A site that mixes exposed hydrocarbon with charged groups poses a double problem: a binder must cover the greasy surface without stranding polar atoms away from water. The STAS/SEC14 domain-containing protein from Adhaeribacter presented such a site, with leucines and aromatic rings lying among glutamates and arginines. All complexes described here were modelled, and the binding outcomes were predicted from those models rather than measured.

Target sequence: MILPETPDFFQIAYDTQTQIAELHWDRYTGSETFRDNYRMLAQFMKSHHLNCALINVRERGEVPYSDQAWLCQEVFPELITQTRKTVKLAYVINEIHFYALQSESPSGQMETYGDLLKMRFFLDEAAARQWLKAI

Starting minibinder, 73 residues: MEERESRFAAYMIIVVAKRTGESIKEVAREFNVNIEEVREFILKVGEEKGISPKEIPDRLSAEEIIEGPREYL

This is the structural model for those sequences.
């Protein structure tokens, strides 16, 4: 696994055996940085030809709605376009967010958008990796 | 596919098609999304916003499509 140095609160690496990008992100420090961090993730995945990511944001905290909308508008379509494969994103989140999400969704913590994008939420990284490895 | 998932899938098909210059039909086929769901989405949004269906690809924003905050992304 290559672990390039990034800001203290934001780290990206990938596992050459599983072909999973692994992102650890433990502070929200503003919209400009948030958007730059996701652009960095997208470029990292492009450079290594990756369509799967584990995104650990358990410690990052909440993100403004406008940044989430930007992410959905700019990053997810870019990931789909650059890979031409189903993009799989496993988010590792804290218990408060996990159970809030669970109470909102009758189908659990998984969202499927055709063959474009599959997104699932987890309490721990082991479960997230296991899901990303499944065919 | 739930309505929320269908709406966002249609949105992403339209955005990807716009980015690549491909037709919406081609992108929908490639990613296994029913073209009729994309057409229904375009018509519904056009009705809600009072704009022509052909203007939808240029006037969509994700804020209008995302139902509720998703602070975890």
């Amino acid at each position: 696994m290559i672990l390039p140095e990034t800001p203290d609160f934001f780290q990206i690496a990938y596992d050459t055996q599983t072909q999973i990008a692994e992102l650890h992100w433990d502070r929200y420090t503003g919209s400009e940085t948030f958007r730059d961090n996701y652009r960095m993730l997208a470029q990292f995945m492009k450079s290594h030809h990756l369509n799967c990511a584990l995104i650990n944001v358990r410690e990052r905290g909440e993100v403004p709605y406008s940044d989430q909308a930007w992410l959905c508008q700019e990053v997810f379509p870019e990931l789909i376009t650059q890979t031409r494969k189903t993009v799989k994103l496993a988010y590792v989140i804290n218990e408060i967010h996990f159970y809030a999400l669970q109470s909102e969704s009758p189908s659990g913590q998984m969202e499927t958008y055709g063959d474009l994008l599959k997104m699932r939420f987890f309490l721990d990284e082991a479960a997230a990796r296991q899901w990303l490895k499944a065919i | 596919m739930e309505e929320r998932e269908s709406r966002f899938a249609a949105y992403m098909i339209i955005v990807v098609a716009k980015r690549t210059g491909e037709s919406i039909k081609e992108v929908a086929r490639e990613f296994n999304v029913n073209i009729e769901e994309v057409r229904e989405f375009i018509l519904k949004v056009g009705e809600e916003k009072g704009i022509s269906p052909k203007e939808i690809p240029d006037r969509l924003s994700a804020e209008e499509i995302i139902e509720g905050p998703r602070e975890y992304l």

The binder's first helix lay across target F76, P77, I80, Y113 and L116. Its second helix met target R84, and its C-terminal loop ran past target Y65 toward Y91 and F121. Each mutant was made from the baseline, the best design so far. Edits always name binder residues, and their contact partners belong to the target.

## Mutant 1: Y11T/M12W/L73Y

In the first helix, Y11 touched target Q73, and M12 touched Y113, L116 and L117. The terminal L73 nestled among target L71, F76, Y91, M119 and F121. Predicted binding was weaker. W12 found hydrophobic partners, but T11 and Y73 held no steady contact. Tyrosine probably fitted poorly into the leucine's largely nonpolar pocket.

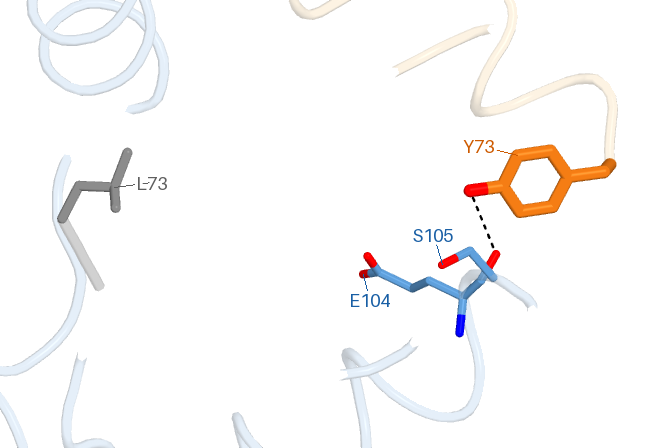
L73Y near target E104 and S105 (blue), with the old side chain gray, the new one orange, and the old binder overlaid on the new pose. These views use one predicted model apiece and draw its polar contacts as dashes; some don't hold up in repeat predictions, and the text doesn't count them.

## Mutant 2: A9G/V33A

Helical A9 rested on target Y113, while loop residue V33 grazed G114 and L116. The mutant underperformed in silico. A33 reached target Y113, but G9 only brushed it. Glycine removes a packing methyl group and may also have loosened the helix.

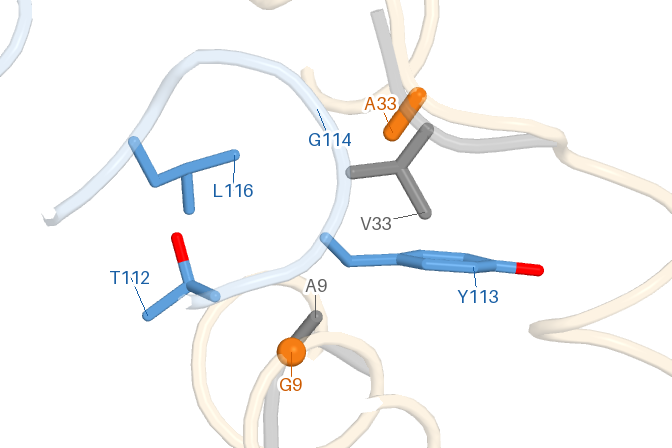
A9G/V33A beside target T112, Y113, G114 and L116.

## Mutant 3: F8A/E63S

F8 spanned target C72, F76 and Y113, and loop residue E63 lay against Y65 and A69. The result was a predicted loss. A8 kept only target Y113 and S63 only Y65, suggesting that the shorter side chains covered too little surface.

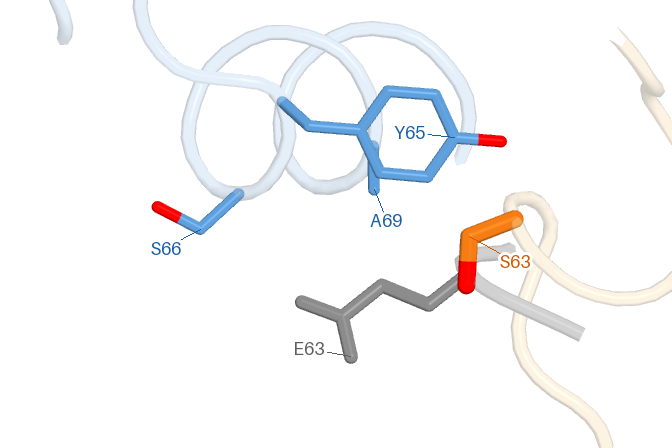
E63S with target Y65, S66 and A69.

## Mutant 4: E2K/F31M

Near the N-terminus, E2 hydrogen-bonded to target S107. F31, in the second helix, sat among target I80, R84, D115 and L116. Predicted binding weakened. K2 preserved its hydrogen bond, whereas M31 kept a backbone bond to target D115 but packed only against L116. A flexible methionine probably replaced the broad ring poorly.

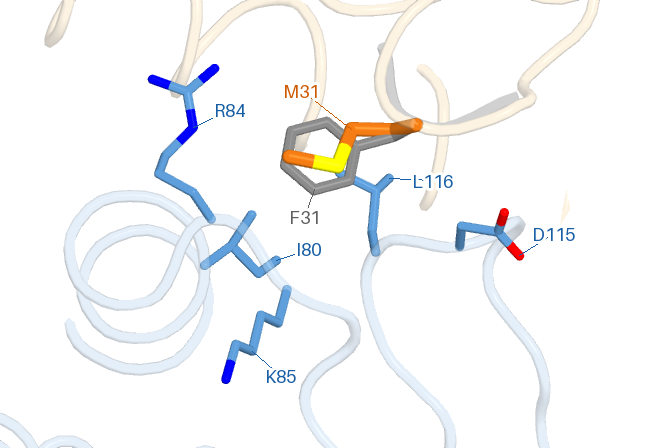
F31M among target I80, R84, D115 and L116.

## Mutant 5: A9S/N32E

A9 contacted target Y113, and loop residue N32 contacted D115. This pair underperformed in silico. Both contacts became marginal. Serine's hydroxyl may have suited the aromatic surface less well, and glutamate brought negative charge toward an aspartate.

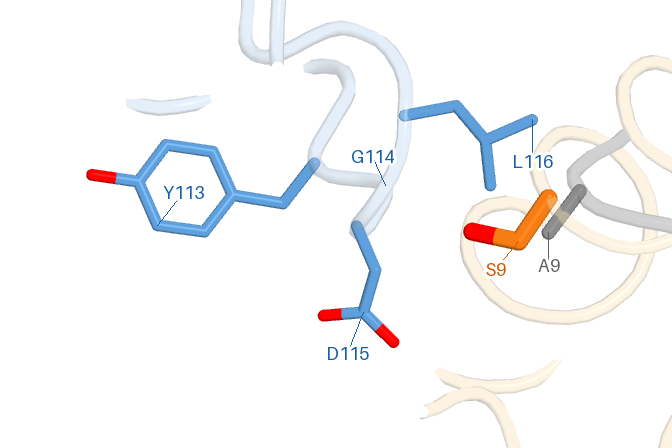
A9S near target Y113, G114, D115 and L116.

## Mutant 6: A9F/I13L/R70E

A9 and I13 leaned on target Y113 and L116, respectively, while R70 in the terminal loop formed a salt bridge with E111. A large predicted loss followed. F9 and L13 retained their partners, but the salt bridge vanished and binder M12 left target Y113 and L116. Charge reversal and crowding along the helix were both plausible causes.

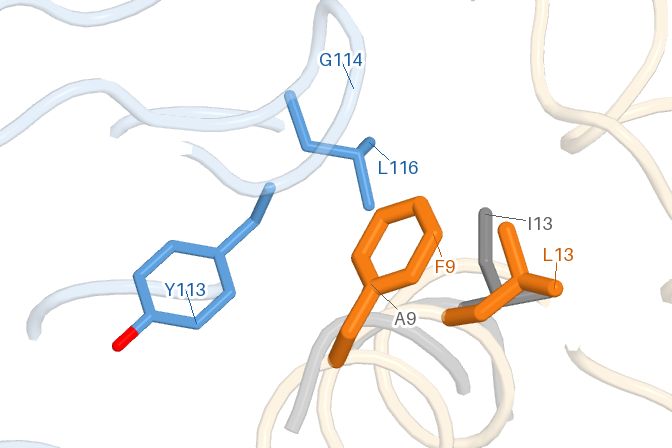
A9F/I13L with target Y113, G114 and L116.

## Mutant 7: E2M/F31H/E63K

E2 bonded to target S107, F31 covered the patch around I80 and R84, and E63 touched Y65 and A69. Predicted binding fell below the baseline's. M2 had no lasting partner, H31 packed only against target L116, and K63 only against Y65. The smaller, more polar histidine ring likely covered the patch less effectively.

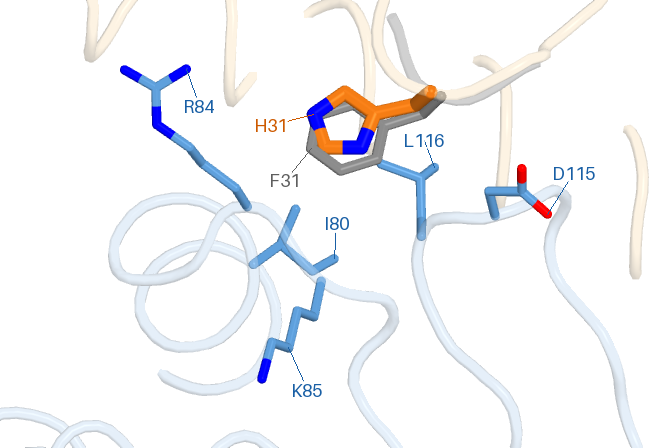
F31H amid target I80, R84, D115 and L116.

## Mutant 8: F8W/E22Y

F8 touched target C72, F76 and Y113, and loop residue E22 paired with R84. In silico, the mutant underperformed by a wide margin. Despite its size, W8 lost target F76, and Y22 merely skimmed R84. A mismatched ring shape and the missing salt bridge may both have contributed.

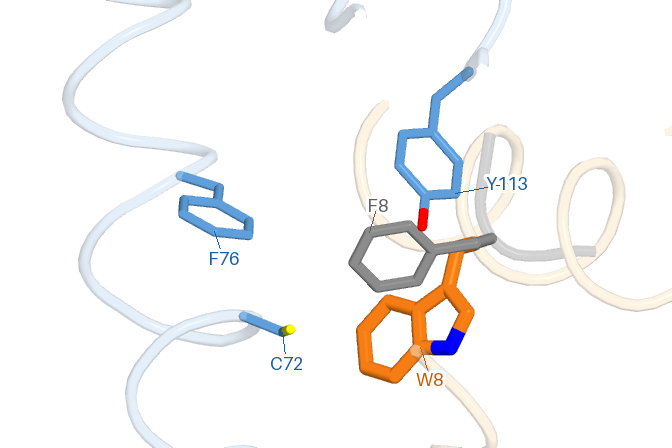
F8W against target C72, F76 and Y113.

## Mutant 9: I13L/V33L/R70M

I13 rested on target L116, V33 brushed G114 and L116, and R70 paired with E111. Predicted binding was much weaker. L33 packed more closely, but L13 nearly lost target L116 and M70 could not form the salt bridge. Both this mutant and mutant 6 combined I13L with removal of the arginine, so those effects could not be separated.

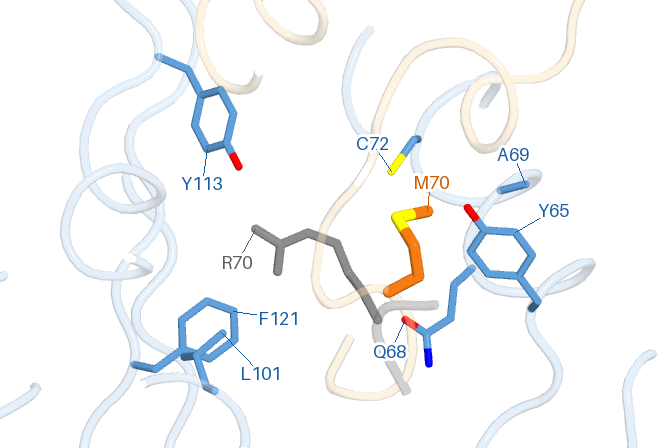
R70M with target Y65, Q68, C72 and Y113.

## Mutant 10: E22K/F31W

E22 paired with target R84, which F31 also touched along with I80, D115 and L116. The predicted loss was large. W31 kept the old contacts and added target K85, while K22 disengaged. Replacing an acid with a base near arginine was a likely cause, although tryptophan's bulk could also have mattered.

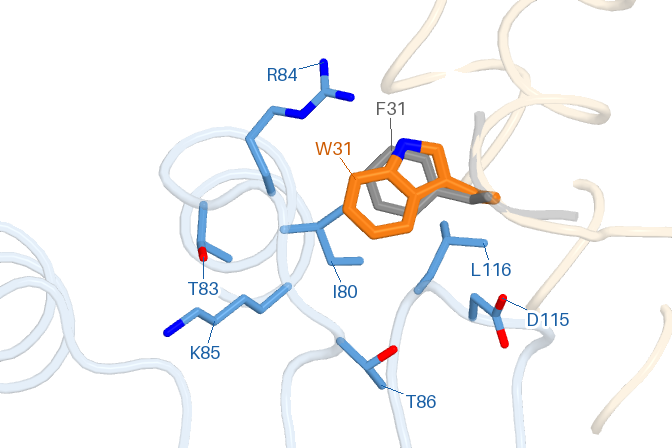
F31W beside target I80, R84, K85, D115 and L116.

## Mutant 11: M12V/S61R/L73W

M12 reached target Y113, L116 and L117, S61 in the fourth helix grazed Q73, and L73 filled its pocket. The combination underperformed in silico. V12 touched only target P77 and L116, and R61 stayed peripheral. W73 remained in the pocket but lost target F121 and the hydrogen bond to Y38. Valine was probably too short and tryptophan too bulky.

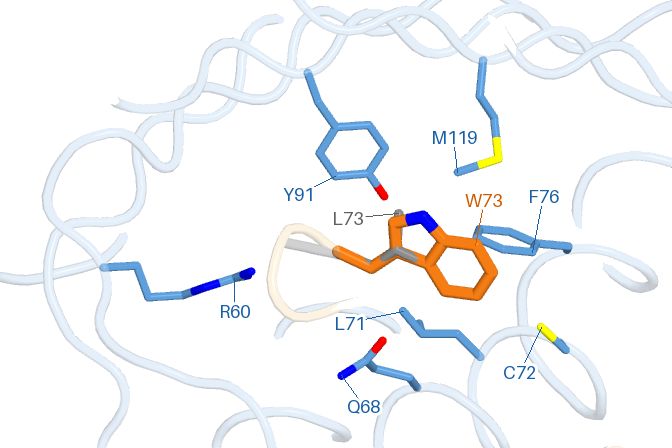
L73W among target R60, L71, F76, Y91 and M119.

## Mutant 12: E22P/E30D/E63R

E22 and second-helix E30 both formed salt bridges with target R84, while E63 lay on Y65 and A69. Predicted binding dropped sharply. The model could not place this binder reliably, so no contacts were available to explain the result. Disturbing the acids around target R84 was one possible cause.

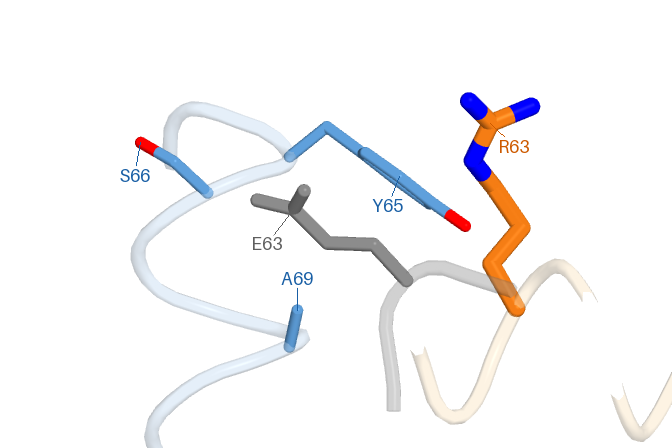
E63R near target Y65, S66 and A69, with the mutant overlaid on the baseline's pose.

## Mutant 13: E22R/E71Q

E22 paired with target R84. In the terminal loop, E71 sat near the like-charged target E62 and bonded through its backbone to V63 and Q68. These edits brought a predicted loss. Q71 removed that charge conflict but lost the backbone bonds, and R22 probably introduced a new repulsion with target R84.

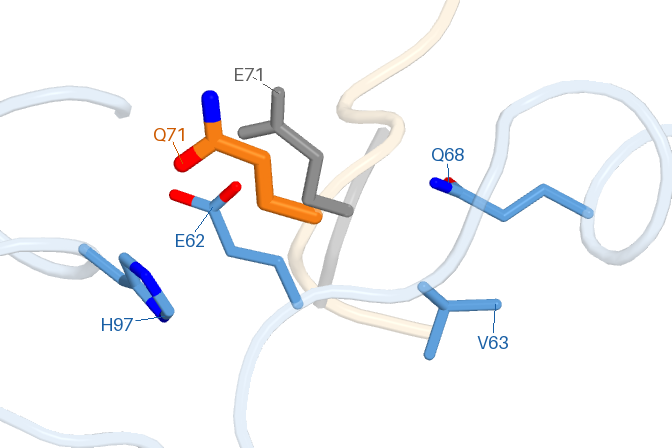
E71Q with target E62, V63, Q68 and H97.

## Mutant 14: F31Q/G68F

F31 covered target I80, R84, D115 and L116, whereas loop residue G68 hardly reached Y65. The mutant greatly underperformed in silico. F68 gained target Q68 and A69, but Q31 packed only against L116. The same retreat had occurred with methionine and histidine, pointing to the lost ring without excluding a cost from G68F.

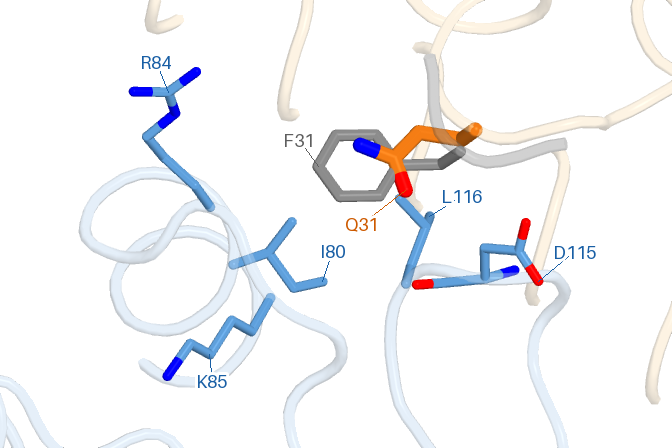
F31Q near target I80, R84, D115 and L116.

## Mutant 15: E64P/G68M

In the terminal loop, E64 had no steady partner and G68 only brushed target Y65. Predicted binding was stronger, and both edits entered the baseline. M68 lay against target A69 and C72 and bonded through its backbone to Y65, while P64 grazed Q73. Methionine likely buried more nonpolar surface, and proline may have stiffened the loop, but neither was tested alone.

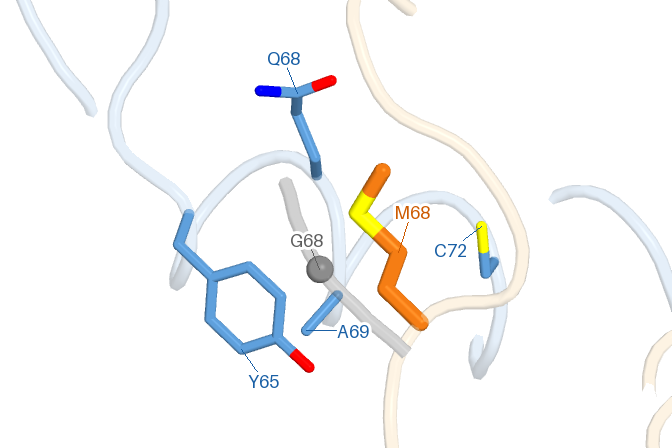
G68M with target Y65, Q68, A69 and C72, the old binder overlaid on the new pose.

## Mutant 16: E30D/P69M

In the new baseline, E30 paired with target R84 and loop residue P69 touched C72. The outcome was a large predicted loss. D30 kept the salt bridge, and M69 added target F76, Y113 and M119. However, binder M68 lost target C72, and binder L73 lost Y38 and F121. The longer side chain may have gained its contacts at its neighbours' expense.

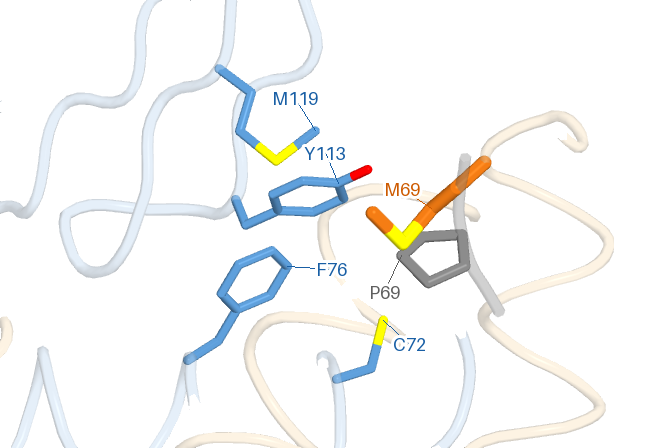
P69M among target C72, F76, Y113 and M119.

## Mutant 17: F8L/R19Y/I66S

Along the first helix, F8 spanned target C72, F76 and Y113, and R19 formed salt bridges with E74 and E78. Loop residue I66 no longer had a steady partner. Predicted binding was weaker. L8 retained only target Y113, Y19 rested on P77 and E78, and S66 skimmed Y65. Tyrosine's packing probably could not repay the lost charge pairing and reduced coverage at position 8.

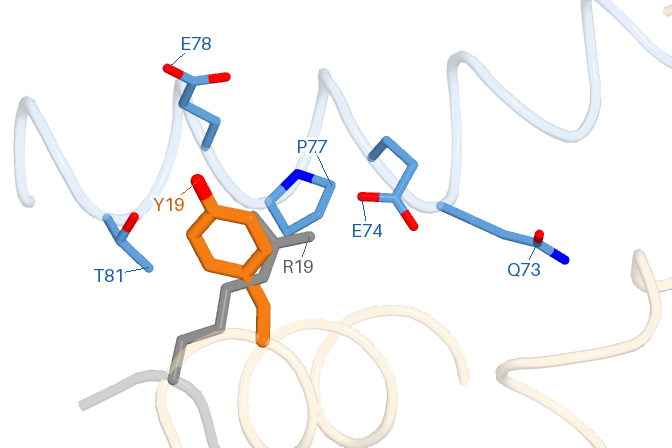
R19Y beside target E74, P77, E78 and T81.

## Mutant 18: E3T/E5Q/E71G

E3 made no lasting contact, helical E5 lay against target T112, Y113 and the like-charged E111, and E71 now only grazed Q68 and F121. The mutant outperformed the baseline in silico and replaced it. T3 stayed free, Q5 hydrogen-bonded to target E111 while keeping Y113, and the G71 backbone bonded to Q68. The amide plausibly turned repulsion into attraction, and glycine may have let the tail settle, though their shares remained unknown.

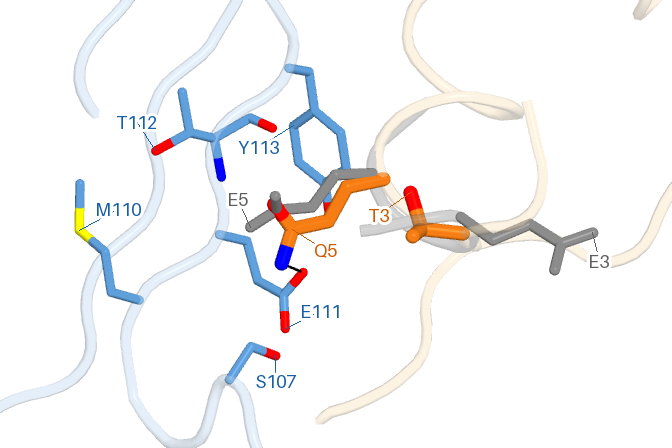
E5Q and E3T near target S107, E111, T112 and Y113.

## The resulting design

Mutant 18 was the best design overall. It carried E3T/E5Q/E64P/G68M/E71G, its interface was modelled with confidence, and its predicted binding was much stronger than the starting design's.

Final sequence: METRQSRFAAYMIIVVAKRTGESIKEVAREFNVNIEEVREFILKVGEEKGISPKEIPDRLSAEPIIEMPRGYL

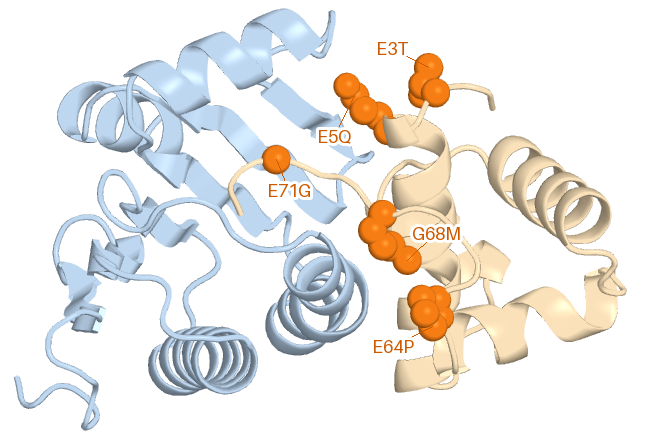
The whole final complex, with the target pale blue, the binder pale orange and side chains that differ from the start as orange spheres.

## What the target wanted

Because every mutant combined edits, preferences at single positions were inferences. The predictions favored closely fitted hydrophobic groups on the binder: F8, a small A9 and a long M12 around target Y113, phenylalanine at 31 against target I80 and L116, and leucine at 73 in the pocket lined by target Y91 and F121.

They also favored complementary polar groups: glutamates at binder 22 and 30 for target R84, arginine at 19 for target E74, and a neutral amide at 5 beside target E111. In the binder's terminal loop, the preferred combination added P64, M68 and G71 while retaining P69 and R70.

The predictions argued against placing positive charge opposite target R84, trimming the phenylalanines at binder 8 and 31, or putting bulkier rings at 8, 31 and 73. Extra contacts at one position were a poor guide when established contacts elsewhere were lost.